The target was prefoldin subunit alpha 2 from Methanocaldococcus jannaschii, a component of an archaeal molecular chaperone. Its binding site lay along two helical stretches, where a strip of hydrophobic side chains was bordered by charged and polar ones.

The target sequence was: MVNEVIDINEAVRAYIAQIEGLRAEIGRLDATIATLRQSLATLKSLKTLGEGKTVLVPVGSIAQVEMKVEKMDKVVVSVGQNISAELEYEEALKYIEDEIKKLLTFRLVLEQAIAELYAKIEDLIAEAQQTSEEEKAEEEENEEKAE

The starting design, a 94-residue minibinder, was: SSSDEEVTFVTEDGEEFTITIDNMPEVLEAMRKDLKKILKRRGGDASDLEAADEFFSLLISVSPIAISPSSLLIFYDLGVENPALLKAFRELFQ

Modelled complex:
Amino acid sequence: MVNEVIDINEAVRAYIAQIEGLRAEIGRLDATIATLRQSLATLKSLKTLGEGKTVLVPVGSIAQVEMKVEKMDKVVVSVGQNISAELEYEEALKYIEDEIKKLLTFRLVLEQAIAELYAKIEDLIAEAQQTSEEEKAEEEENEEKAE
Amino acid sequence: SSSDEEVTFVTEDGEEFTITIDNMPEVLEAMRKDLKKILKRRGGDASDLEAADEFFSLLISVSPIAISPSSLLIFYDLGVENPALLKAFRELFQ
Repeated sequence: MVNEVIDINEAVRAYIAQIEGLRAEIGRLDATIATLRQSLATLKSLKTLGEGKTVLVPVGSIAQVEMKVEKMDKVVVSVGQNISAELEYEEALKYIEDEIKKLLTFRLVLEQAIAELYAKIEDLIAEAQQTSEEEKAEEEENEEKAE
Repeated sequence: SSSDEEVTFVTEDGEEFTITIDNMPEVLEAMRKDLKKILKRRGGDASDLEAADEFFSLLISVSPIAISPSSLLIFYDLGVENPALLKAFRELFQ
């Protein structure tokens, strides 16, 4: 049907909007991954270099407090929206590492979904170009228009 | 329009969900079941159904952290339109 061919621009706009939504998801995902990686590095540093010593602990973005690091046998980890769990240090590291792995796998899924949406757009444009080239060839035969 | 921007999922059986942050696991389970019905009816084999299961299990596991309601429909629609993509995703899970 002619209407289905003519609506190519609406389909392309829809795919572009989906791509932009997925890119926003990647941005949020990257910020979360970076935060988890920094939490992991900080826990390791406090355990290996700070246990038994006085360290500077950030409070927000502009202040620091000197604190003595006692034993770090237990770590309280947020495991849900309003739920926290007290885990042994090693279990907390594994939990955070496993979360990072899941988010990295999900990131790859998002990138591949974006690639698939671009491929769909390219297919639509190629179909439209083939139709336009056939129409121009007929017009040039009649009018000797050179483009 | 503002009413067309509300995120709603409708199963093949006609069950409607307005997708919110609070109900995403329920909606993802409904999407998983509905997609498997569609794939099986189109002649999908056990590998196709397993890929759909694994994909939605990943989505459920990450939804508390980083998924918006509008992305659920994107993933569902990709599964309906391109089930081979879900099978490709299995290579990423290991």

All structures and changes in binding described here were computed by a model that assessed predicted interfaces, and none was measured.

In the starting complex, Leu58, Leu59 and Val62 of binder helix 2 gathered around target Phe106. Helix 3 ran from target Glu25 and Leu22 towards Leu117 and Lys120, while helix 4 covered the target surface from Thr105 to Glu116. Each trial was made on the best design so far, the incumbent, and compared with it. Replacements always refer to the binder.

The first trial, Met24Pro/Ile74Ala/Gly79Leu, left predicted binding about the same and was not retained. Ile74 in helix 3 had rested against target Gln18 and Leu22, which the shorter alanine no longer reached. Positions 24 and 79 made no consistent target contact before or after. New contacts elsewhere, including binder Phe55 against target Phe106, may have offset the loss.

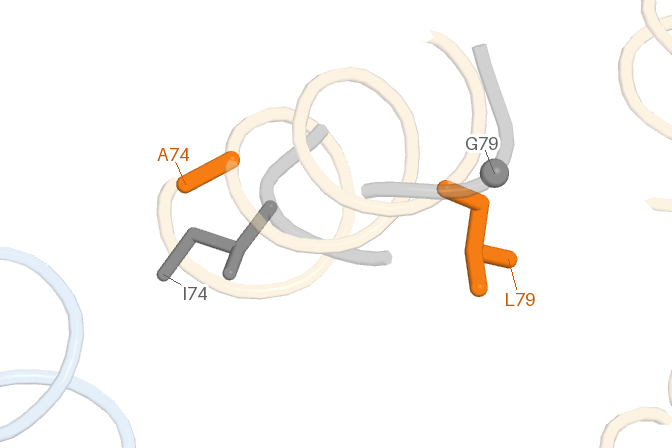
Ile74Ala and Gly79Leu with the old binder overlaid on the new pose, old side chains in gray and new in orange; target residues, blue in other close-ups, are too distant to appear. Only one of the repeated predictions is pictured each time, with dashes for its possible hydrogen bonds; a bond that most other predictions lack is treated as absent in the text.

Phe89Val, in helix 4, was predicted to weaken binding. The phenylalanine ring had spanned target Val109 and Gln112, whereas valine touched only Val109, and nearby binder Leu85 lost its contact with target Glu116. A short, branched side chain probably filled this space less well, and Phe89 was kept.

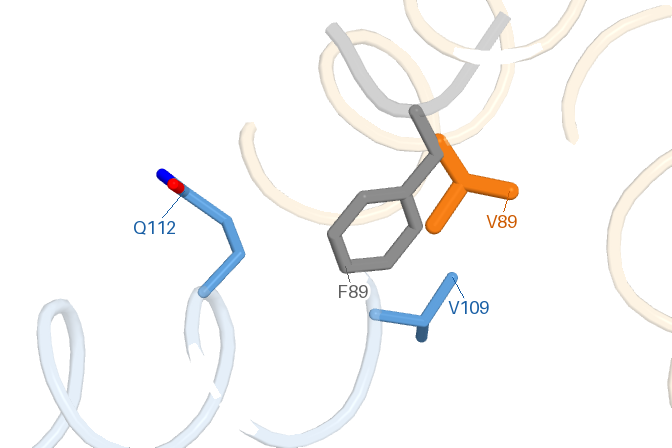
Phe89Val beside target Val109 and Gln112.

With Leu92Glu, the modelled interaction also became weaker. Leu92 in helix 4 had lain against target Leu108 and Val109, but glutamate kept only the Leu108 contact. The binder shifted, and its Val62 left target Lys102 and Leu103. The likely cause was the cost of placing a carboxylate, which prefers water, against two hydrocarbon side chains.

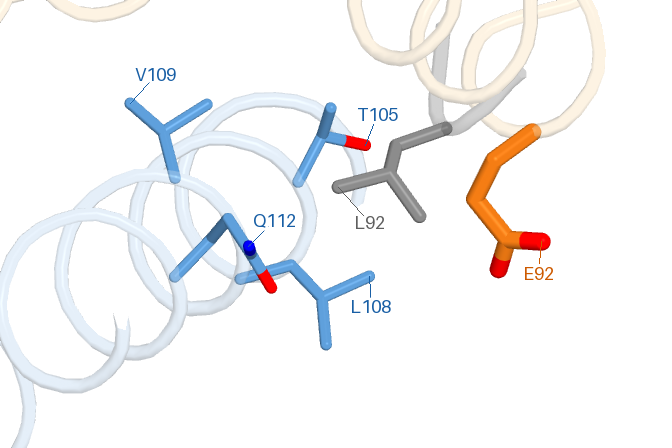
Leu92Glu with target Thr105, Leu108, Val109 and Gln112.

Ser71Asn/Ile74Glu/Leu78Arg made the design far less likely to bind, by the model. In the incumbent's helix 3, Ser71 had hydrogen-bonded to target Glu25, Ile74 had met target Gln18 and Leu22, and Leu78 had covered target Ala113 and Leu117. The variant could not be placed reliably, so its contacts were unknown. Two new charges on a largely hydrophobic face offered a plausible explanation, although no replacement was tested alone.

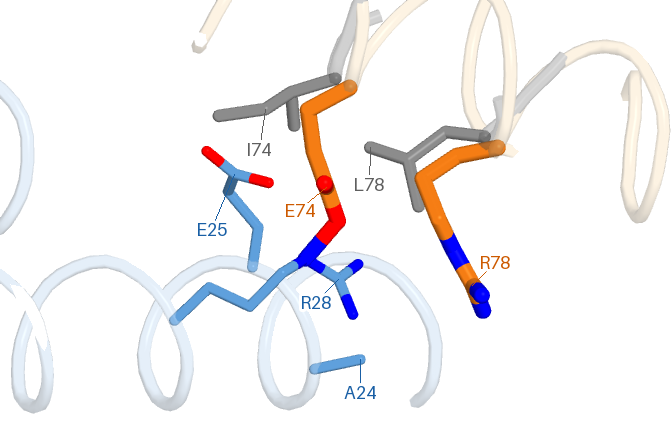
Ile74Glu and Leu78Arg with the old binder overlaid on the new pose, near target Ala24, Glu25 and Arg28.

The Ile67Met/Ser71Tyr variant was expected to be a far weaker binder, so the starting design remained the incumbent. Ile67, in the loop before helix 3, had touched target Phe106, and the small Ser71 had bonded to target Glu25. Again the model found no dependable arrangement of the complex. Tyrosine may have been too bulky for position 71, but its effect could not be separated from that of the methionine.

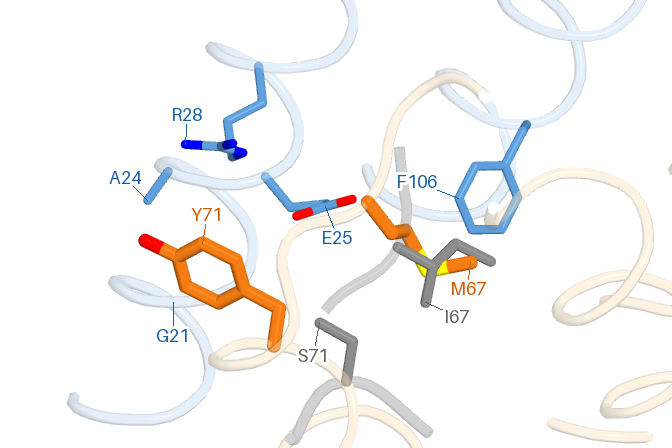
Ile67Met/Ser71Tyr with target Gly21, Ala24, Glu25, Arg28 and Phe106.

Ala66Ile/Ile67Glu was predicted to strengthen binding, and this variant became the incumbent. Ala66 had only grazed target Glu25 and Leu29, whereas isoleucine reached target Phe106. Position 67 gave up its own contact with that ring, and the new glutamate lay against target Arg28 and formed a salt bridge with it. Binder Ile65 also moved onto Phe106 as Leu58 left it. The loop thus appeared to keep the aromatic ring covered while adding a charge pair beside it, a benefit attributable only to the two replacements together.

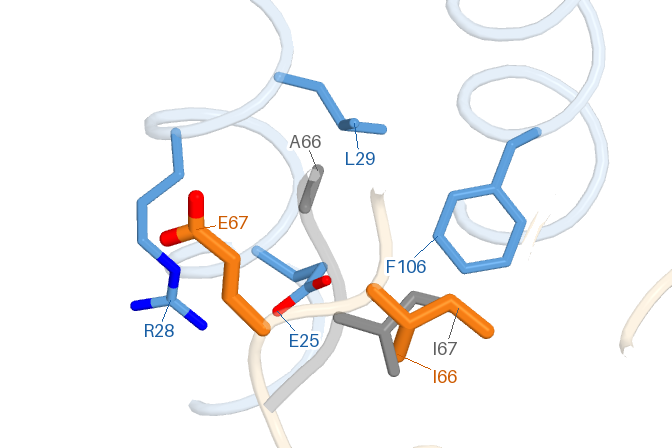
Ala66Ile/Ile67Glu with target Glu25, Arg28, Leu29 and Phe106.

The modelled interaction became stronger with Phe75Leu, which was carried forward. This helix 3 phenylalanine had contacted target Phe106, Val109 and Leu110, while leucine retained only Val109. The contacts alone did not explain the gain. One possibility was that a smaller hydrophobic side chain fitted more comfortably in the middle of the interface.

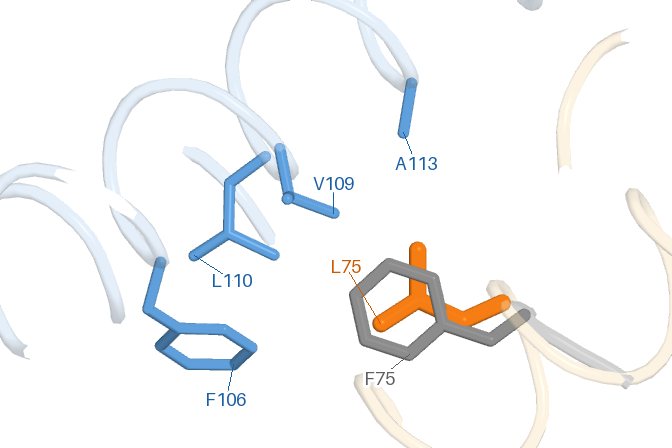
Phe75Leu among target Phe106, Val109, Leu110 and Ala113.

Phe93Leu made no appreciable difference to predicted binding, and the incumbent stood. Near the end of helix 4, leucine preserved the contact with target Thr105 and added one with Val109. Either hydrophobic residue seemed adequate here, and the additional contact brought no evident advantage.

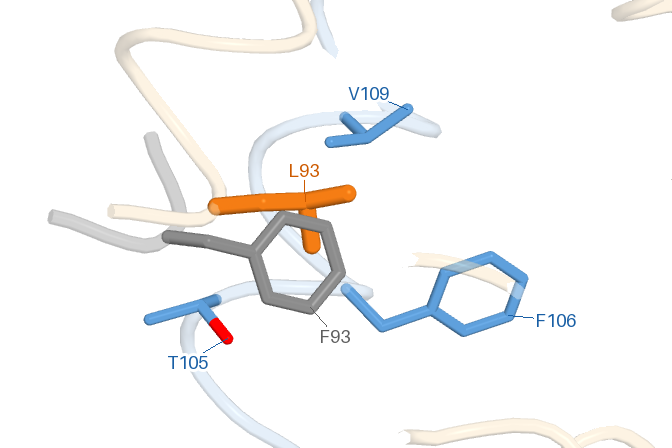
Phe93Leu beside target Thr105, Phe106 and Val109.

Leu58Phe/Ser71Val/Ala88Lys was expected to give a slightly stronger binder, and all three replacements were adopted. Leu58 in helix 2 had by then no consistent partner, but phenylalanine reached target Thr105 and Phe106. Val71 settled against target Leu22 and Glu25, which the serine had only brushed in the incumbent, and Lys88 in helix 4 made fuller contact with target Gln112. Each larger side chain appeared to close a gap, although other contacts were lost, including those of binder Phe55 and Leu75 with target Val109. The small gain could not be assigned to any one replacement.

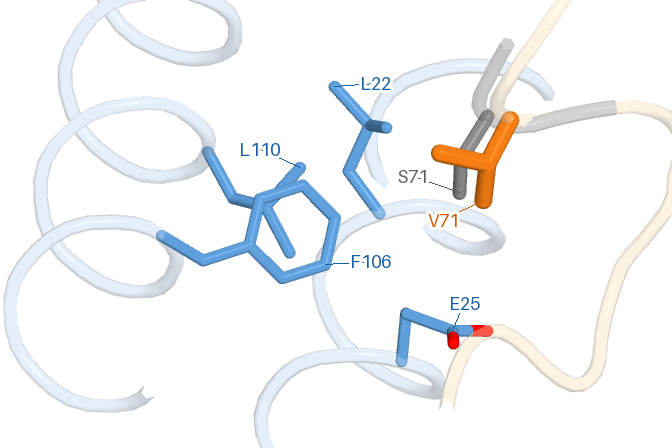
Ser71Val with target Leu22, Glu25, Phe106 and Leu110.

Phe58Trp was predicted to strengthen binding slightly and passed into the incumbent. Tryptophan kept the contacts with target Thr105 and Phe106 and extended to Val109, which binder Phe55 also regained. Because this replacement was made alone, it suggested more directly that a broad aromatic surface suited this part of the target helix.

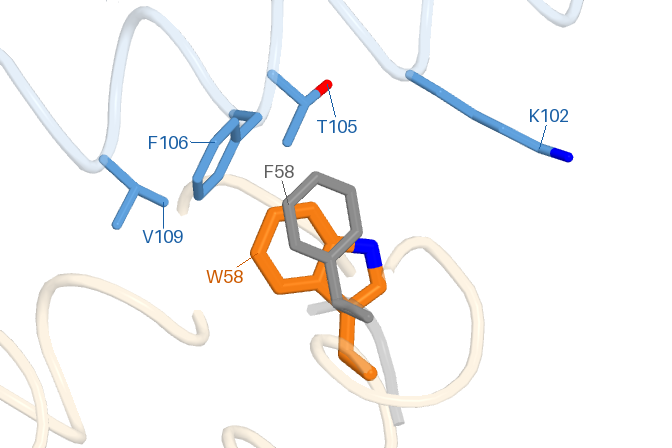
Phe58Trp with target Lys102, Thr105, Phe106 and Val109.

By the model, Trp58Gln/Lys88Thr was less likely to bind, and it was set aside. Glutamine held none of the tryptophan's contacts with target Thr105, Phe106 and Val109. Threonine at position 88 did rest on target Gln112, which the incumbent's lysine scarcely reached. Loss of the aromatic surface was the likelier cause, in keeping with the earlier results at position 58, though the threonine may have contributed.

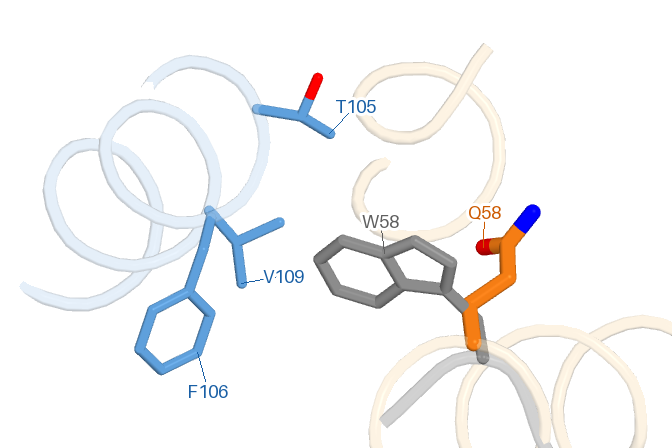
Trp58Gln beside target Thr105, Phe106 and Val109.

With Ile74His/Leu85Arg/Phe89Leu, the modelled interaction became far weaker. His74 stayed against target Gln18 and Leu22 and added a hydrogen bond to Gln18. Arg85 replaced leucine's packing against target Glu116 with a salt bridge, and also hydrogen-bonded to target Gln112. Leu89, however, kept target Val109 and Gln112 but lost Ala113. Elsewhere, binder Glu81 came close to the like charge of target Glu116, and the binder loop lost packing against target Arg28 and a backbone hydrogen bond to Glu25. The new polar bonds apparently did not repay these disturbances, though the responsible replacement remained uncertain.

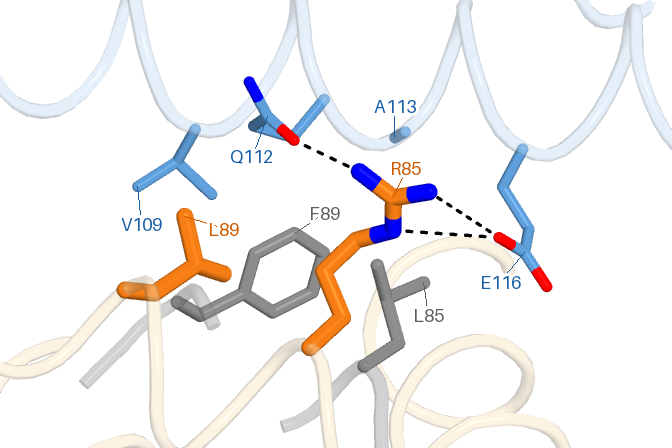
Leu85Arg and Phe89Leu with target Val109, Gln112, Ala113 and Glu116.

Leu59Val was expected to yield a slightly weaker binder and was not kept. Leucine had reached from helix 2 to target Phe106, whereas valine, shorter by one carbon, made no lasting target contact. Binder Leu75 gained a contact with the same ring, which may have limited the cost.

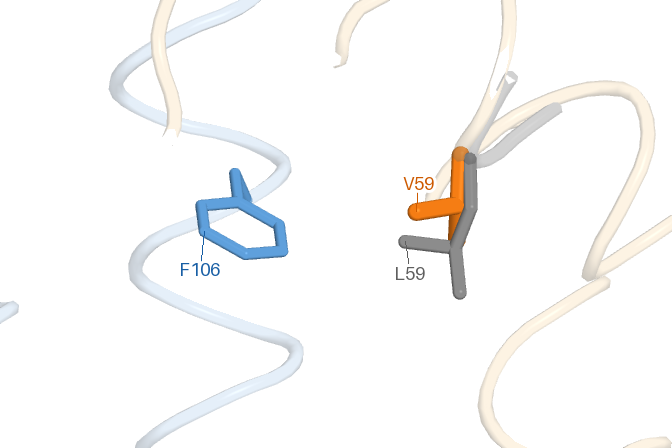
Leu59Val beside target Phe106.

Predicted binding was essentially unchanged by Ile65Tyr/Glu67Gln, which did not displace the incumbent. Ile65, at the end of helix 2, had touched target Lys102, Leu103 and Phe106. Tyrosine kept Leu103 and turned towards target Thr32 and Glu99, hydrogen-bonding to the latter. Gln67 preserved the backbone hydrogen bond to target Glu25 and the packing against Arg28, but lacked the charge for a salt bridge. Either that bridge contributed little or the new contacts made up for it.

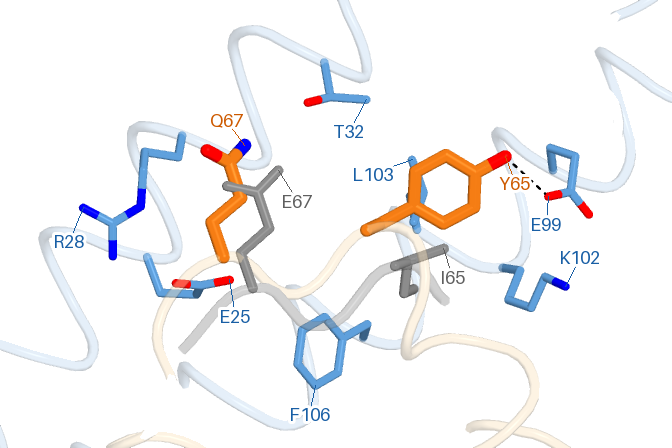
Ile65Tyr/Glu67Gln with target Glu25, Arg28, Thr32, Glu99, Lys102, Leu103 and Phe106.

The best design overall therefore differed from the start by Leu58Trp/Ala66Ile/Ile67Glu/Ser71Val/Phe75Leu/Ala88Lys. It was expected to be a far stronger binder than the starting design, and its interface was predicted with confidence.

Its sequence was: SSSDEEVTFVTEDGEEFTITIDNMPEVLEAMRKDLKKILKRRGGDASDLEAADEFFSWLISVSPIIESPSVLLILYDLGVENPALLKKFRELFQ

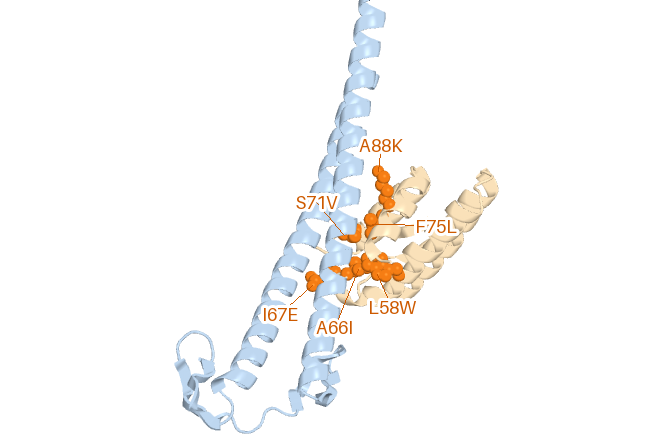
The whole final complex, with the target in pale blue, the binder in pale orange and the side chains that differ from the start as orange spheres.

Taken together, the predictions favored hydrophobic coverage of target Phe106 and Val109, with side-chain size matched to each binder position. Tryptophan did best at 58, leucine was preferred to valine at 59 and to phenylalanine at 75, and phenylalanine was preferred to valine at 89. Phe55, Ile65, Ile66 and Leu92 completed this core, while position 93 accepted either leucine or phenylalanine. Val71 and Ile74 extended the binder's coverage to target Leu22, and Leu78 to target Ala113 and Leu117. At the margins, the favored design paired binder Glu67 with target Arg28, the loop backbone with target Glu25, binder Glu81 with target Lys120 and binder Asn82 with target Glu116, although glutamine served at 67 when accompanied by Tyr65.

The predictions disfavored shortening positions 59 or 89 and placing glutamate at 92. On the less direct evidence of combined replacements, they also disfavored glutamine at 58, asparagine or tyrosine at 71, and charged or polar residues at 74, 78 and 85, even where these formed new hydrogen bonds or a salt bridge.